Scientist: The target is a GIY-YIG domain-containing protein from Bacteroidota: MKETIKPISIEIKGKTLESAYSVYIVVVYYGSKKYFYIGQTGDTKAISARSPFYRISAHLSYYAKSSQNQIFEGMADLLGKTYSDRESMENILKESTIQIHSFPVIAFSYKTKEANDLDTHHNHRKIVLKIEKAAIKWLAKHKKEHFILNKNYNKIPQNCVDVLSEDSHFIQITQFLQKLIDSENPLETK

The starting nanobody, numbered sequentially, is: QVQLVESGGGSVQAGGSLRLSCAASGSTLSNYDLGWFRQAPGKEREGVAALLPKYGVTYYANSVKGRFTVSLDNAKNTVYLQMNSLKPEDTALYYCAARHSGIWDALSVSGIDYWGQGTQVTVSA

Colleague: All structures and binding effects here are computed predictions, not experimental findings.

Scientist: The first variant is Y55F+S101G+I103T. In CDR2, Y55 lies against target I127, K130, I131 and L164 and hydrogen-bonds to D167. In CDR3, S101 grazes target D167 and S168, while I103 has no lasting contact. What happens?

Colleague: It ranks better and becomes the parent sequence. F55 keeps the packing without the hydrogen bond, and binder K54 gains contact with target L164 and a salt bridge to D167. Removing the hydroxyl may free that aspartate for the lysine. G101 and T103 hardly engage the target, though any of the three mutations could contribute.

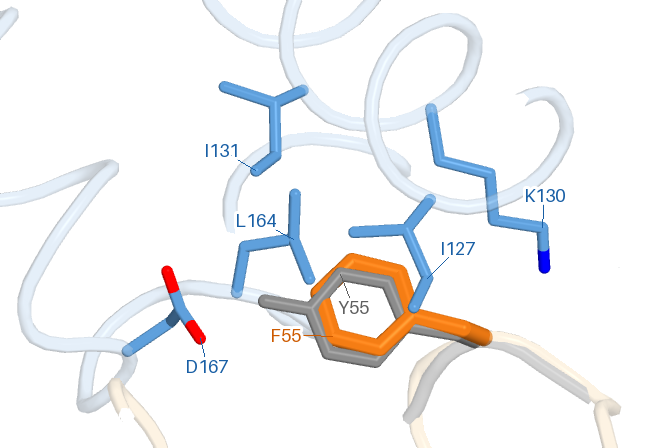
Y55F beside target I127, K130, I131, L164 and D167, with the old side chain gray, the new one orange and target residues blue. The close-ups each come from a single predicted structure, whose polar contacts are dashed; the description keeps to bonds found in a majority of the models.

Scientist: Next is F55D+Y59W+W104Y. F55 covers that largely hydrophobic patch, Y59 in CDR2 meets target N123 and hydrogen-bonds to H124, and W104 in CDR3 rests on target I106.

Colleague: This ranks far worse, with no reliable binding pose. Placing a charged aspartate against isoleucines and leucine is probably costly, but the other two mutations also alter contact residues.

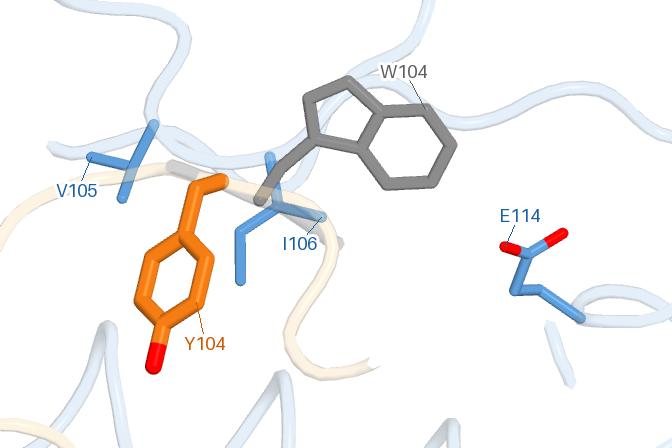
W104Y overlaid on the parent pose, near target V105, I106 and E114.

Scientist: What about K54G+W104G+V109A? Besides its L164 and D167 contacts, K54 has a hydrogen bond to target K130 involving the backbone. W104 still touches target I106, and V109 in CDR3 has no steady partner.

Colleague: The variant ranks worse. G54 only brushes the target, while G104 and A109 make no stable contact. F55 picks up target D167, but that apparently cannot offset losing both the salt bridge and the tryptophan's packing.

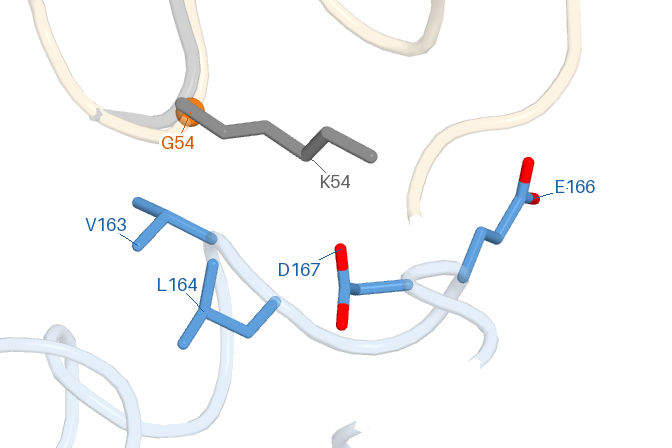
K54G near target V163, L164, E166 and D167.

Scientist: And F55I+T58F+Y59T? These CDR2 mutations replace the ring at 55, the threonine with a backbone hydrogen bond to target N123, and the tyrosine on target N123 and H124.

Colleague: It ranks far worse, and its placement is uncertain. Isoleucine and threonine may cover the target's helices less well than the two rings, although the bulky F58 could also be responsible.

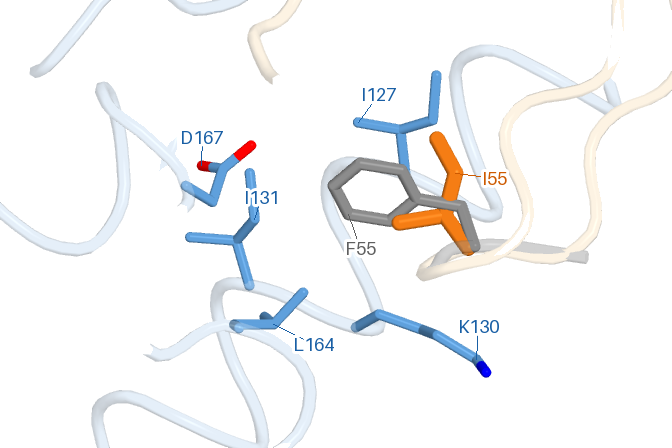
F55I overlaid on the parent pose, beside target I127, K130, I131, L164 and D167.

Scientist: Take K54L alone, replacing the lysine that contacts target K130, L164 and D167.

Colleague: That single mutation ranks far worse and leaves no dependable pose. Leucine cannot pair with the acidic D167, which may matter. Yet the G54 variant also lacks the charge and keeps a pose, so leucine's branched shape may be a further problem.

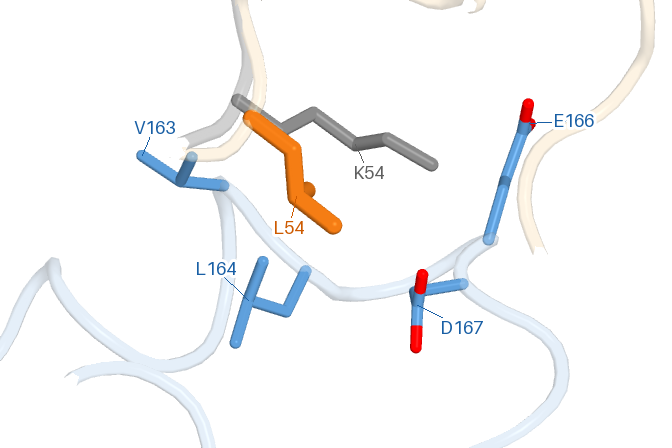
K54L overlaid on the parent pose, near target V163, L164, E166 and D167.

Scientist: How does N31A fare? This CDR1 asparagine only skims target E166.

Colleague: The ranking is essentially unchanged, and the parent sequence stays. A31 has no persistent contact, suggesting that the glancing one contributes little here.

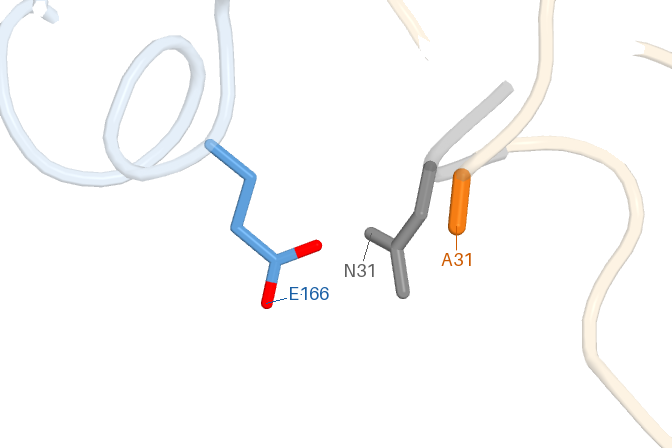
N31A near target E166.

Scientist: Then L52R, in CDR2, where the leucine just reaches target I127?

Colleague: It ranks worse. R52 packs against I127 but finds no salt bridge, and binder Y59 loses its hydrogen bond to target H124. An unpaired charge near hydrophobic surface may cost more than the added packing returns.

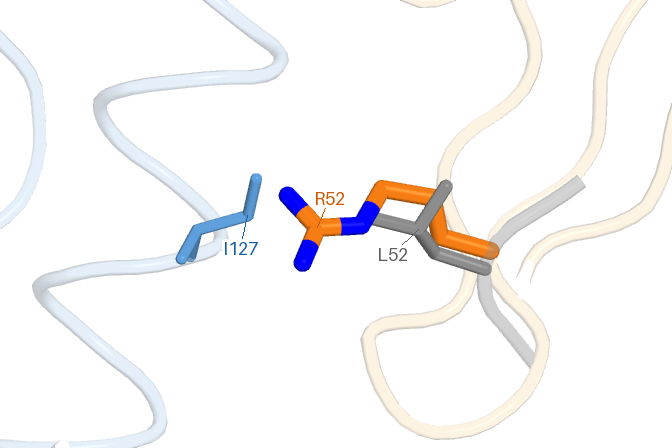
L52R beside target I127.

Scientist: Consider F55A+T58D+G101P. F55 sits on the patch around target I127, T58 bonds to target N123 through the backbone, and G101 lightly touches target S168.

Colleague: This one ranks far worse, without a convincing pose. Alanine probably leaves the patch uncovered. The new charge at 58 and a stiffer CDR3 are also possible causes.

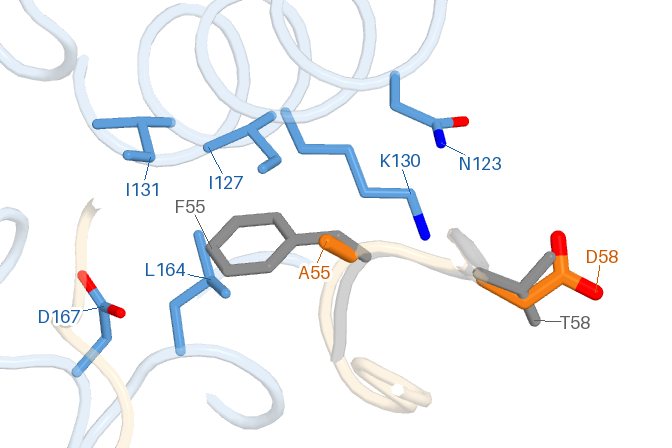
F55A and T58D overlaid on the parent pose, with target N123, I127, K130, I131, L164 and D167.

Scientist: What of K54I+G56E+Y59Q? K54 pairs with target D167, G56 in CDR2 grazes target K126, and Y59 bonds to target H124.

Colleague: It ranks far worse, and no clear pose emerges. A glutamate near K126 might seem complementary, but the variant also gives up a salt bridge and an aromatic ring, so its own effect is hidden.

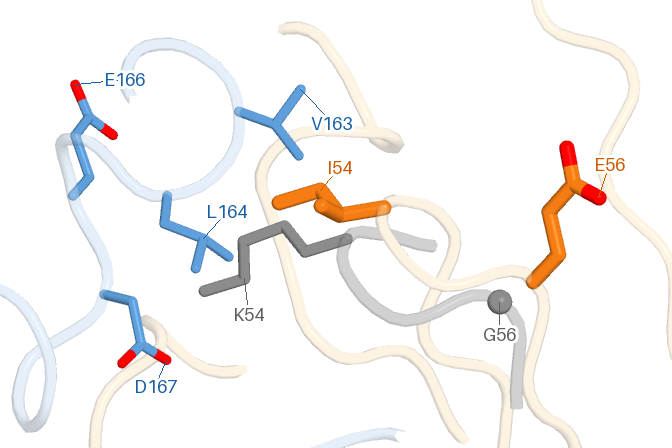
K54I and G56E overlaid on the parent pose, near target V163, L164, E166 and D167.

Scientist: Now N31D+K54A+F55D. N31 is at the fringe by target E166, K54 reaches target D167, and F55 covers the hydrophobic patch.

Colleague: The ranking is far worse, with no trustworthy pose. Adding two acids and removing a lysine plausibly creates repulsion from target E166 and D167, on top of the lost ring.

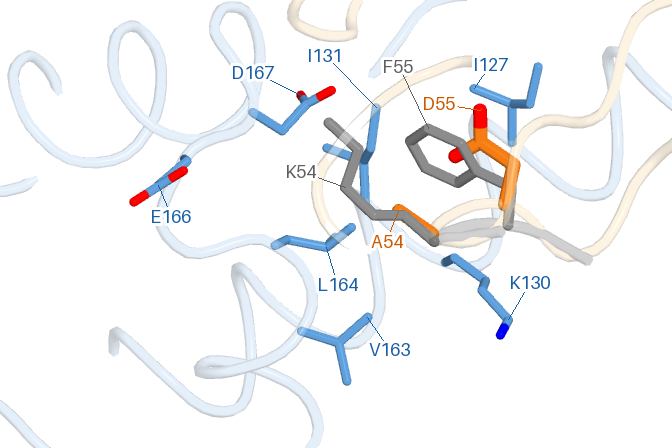
F55D and K54A overlaid on the parent pose, with target I127, K130, I131, L164, E166 and D167.

Scientist: And N31F+F55V+Y59I? That changes the slight contact with target E166 and the rings lying on target I127 and H124.

Colleague: It ranks far worse and cannot be placed reliably. All three replacements are hydrophobic, so that property alone seems insufficient. The reach and flat faces of the original rings may matter.

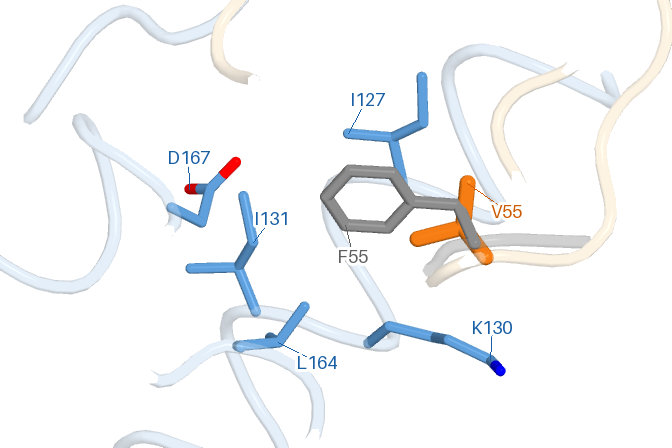
F55V overlaid on the parent pose, beside target I127, K130, I131, L164 and D167.

Scientist: Next comes L52R+G56P+H100V. L52 and G56 only brush target I127 and K126, respectively, and H100 in CDR3 has no regular contact.

Colleague: This ranks better and is the new parent sequence. R52 packs against target I127, forms a salt bridge with D167 and hydrogen-bonds to H169. P56 has a backbone hydrogen bond with target K126, and V100 touches S168. Binder N31 now bonds to target E166, and F55 adds D167 packing and a backbone hydrogen bond with K130, while K54 loses L164 and its salt bridge.

Since L52R alone ranks worse, its companions evidently matter. Proline may shape CDR2 so that arginine can take over D167, but its effect cannot be separated from valine's.

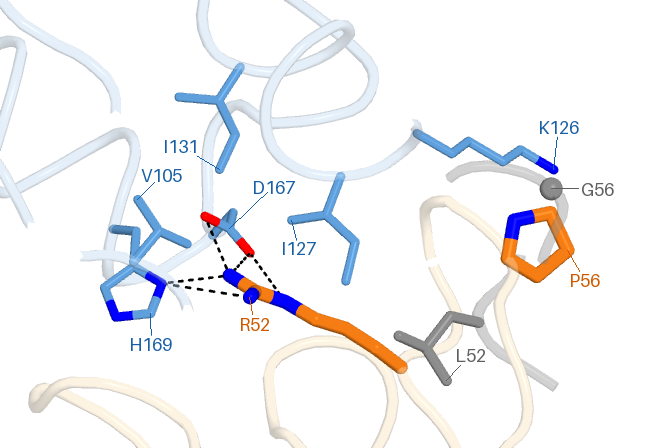
L52R and G56P among target V105, K126, I127, I131, D167 and H169.

Scientist: From there, what does R52K+F55S+G101Y do? R52 links target D167 and H169, F55 holds the hydrophobic patch, and G101 now has backbone hydrogen bonds with target S168, H169 and Q172.

Colleague: It ranks far worse, with the pose unresolved. Lysine keeps the charge but lacks arginine's broad hydrogen-bonding group, serine offers little packing, and tyrosine may crowd the close approach at 101. Any of these could be responsible.

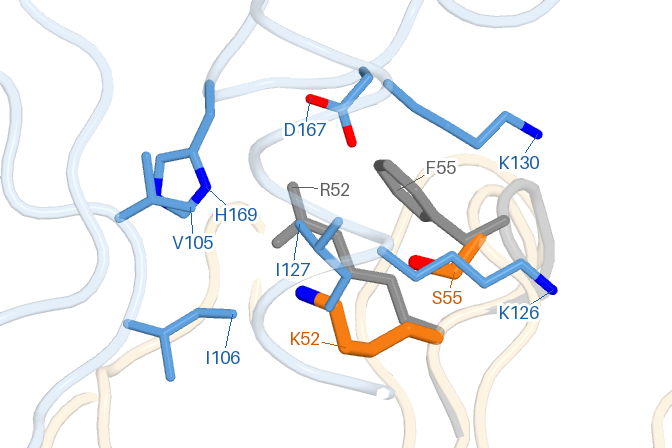
F55S and R52K overlaid on the parent pose, with target I127, K130, D167 and H169.

Scientist: How about P56Y+V57M+T103Q? P56 bonds with target K126, and V57 lies against target N123, K126 and I127. T103 now contacts target P104, I106 and A107, hydrogen-bonding to the P104 backbone.

Colleague: The variant ranks far worse and has no credible pose. Each replacement is larger, which may disrupt the fit of CDR2 against the helix or CDR3 against the strand.

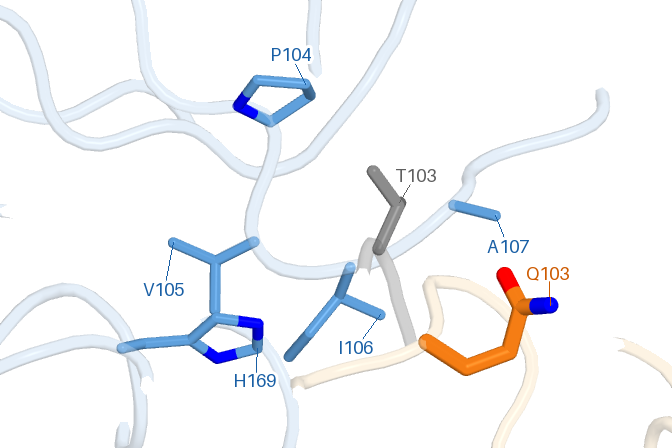
T103Q overlaid on the parent pose, near target P104, V105, I106, A107 and H169.

Scientist: And D33N, at a CDR1 position with no steady target contact?

Colleague: It ranks better and is carried forward. N33 makes no steady contact either, and binder V100 loses its packing against target S168, so the contacts don't explain the gain. Removing a negative charge might help near the acidic part of the site.

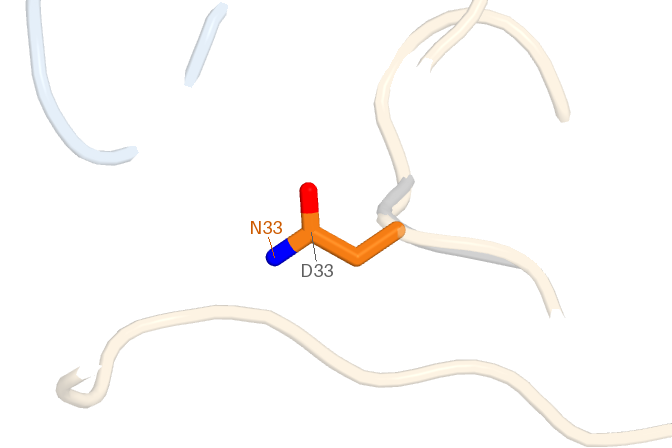
D33N, with no target residue close enough to be drawn.

Scientist: What about F55L+G101A+T103V? F55 remains on the patch, G101 has backbone bonds with target S168 and Q172, and T103 bonds to the backbone of target P104.

Colleague: Conservative as they look, together they rank far worse and yield no secure pose. Leucine lacks the ring, alanine adds a methyl where space may be tight, and valine lacks threonine's hydroxyl. Their separate costs are unknown.

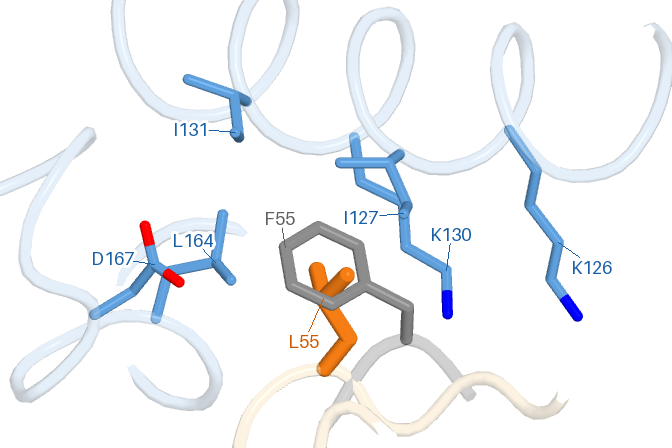
F55L beside target K126, I127, K130, I131, L164 and D167.

Scientist: Then V57P+Y59S+D105I? V57 rests on the helix around target K126, Y59 contacts target T120, N123 and H124, and D105 in CDR3 touches target A107.

Colleague: It ranks far worse, with no well-defined pose. Serine probably cannot span the tyrosine's contacts, and a second consecutive proline may distort CDR2. The part played by D105I is unclear.

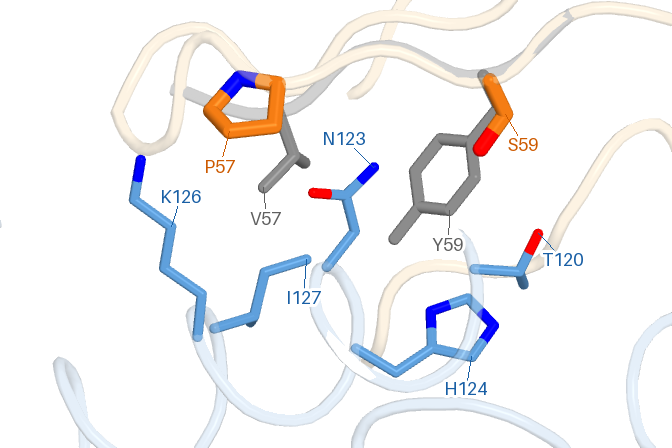
Y59S and V57P overlaid on the parent pose, with target T120, N123, H124, K126 and I127.

Scientist: Which design is best overall?

Colleague: The one carrying D33N+L52R+Y55F+G56P+H100V+S101G+I103T. It ranks far better than the start, with a confidently predicted interface: QVQLVESGGGSVQAGGSLRLSCAASGSTLSNYNLGWFRQAPGKEREGVAALRPKFPVTYYANSVKGRFTVSLDNAKNTVYLQMNSLKPEDTALYYCAARVGGTWDALSVSGIDYWGQGTQVTVSA

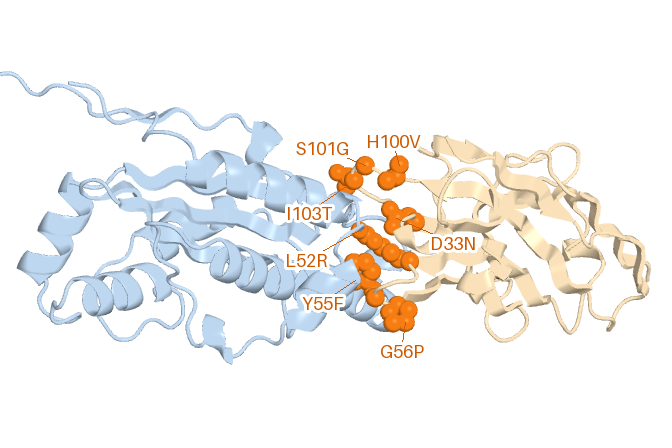
The final complex, with the target pale blue, the binder pale orange and side chains that differ from the start as orange spheres.

Scientist: So what does this target want from a binder?

Colleague: The predictions favor a CDR2 that fits closely against its helices: phenylalanine at 55 on target I127, K130, I131 and L164, compact valine at 57, and tyrosine at 59 on target T120, N123 and H124. Target D167 appears to want a positive partner, supplied by R52 in the presence of P56 and V100. They also favor keeping binder K54, and framework K65 pairs with target D117.

In CDR3, they favor glycines at 101 and 102 for backbone bonds with target S168, H169 and Q172, and threonine at 103 for bonding to target P104. Binder W104 packs against target I127 and pairs backbone to backbone with target V105 and A107. Away from the contacts, asparagine is preferred to aspartate at 33.

The predictions discourage leucine at 54 and an unpaired arginine at 52. They also argue against losing the ring at 55, replacing Y59, adding acids near target E166 and D167, or enlarging G101, though those warnings rest on combined mutations.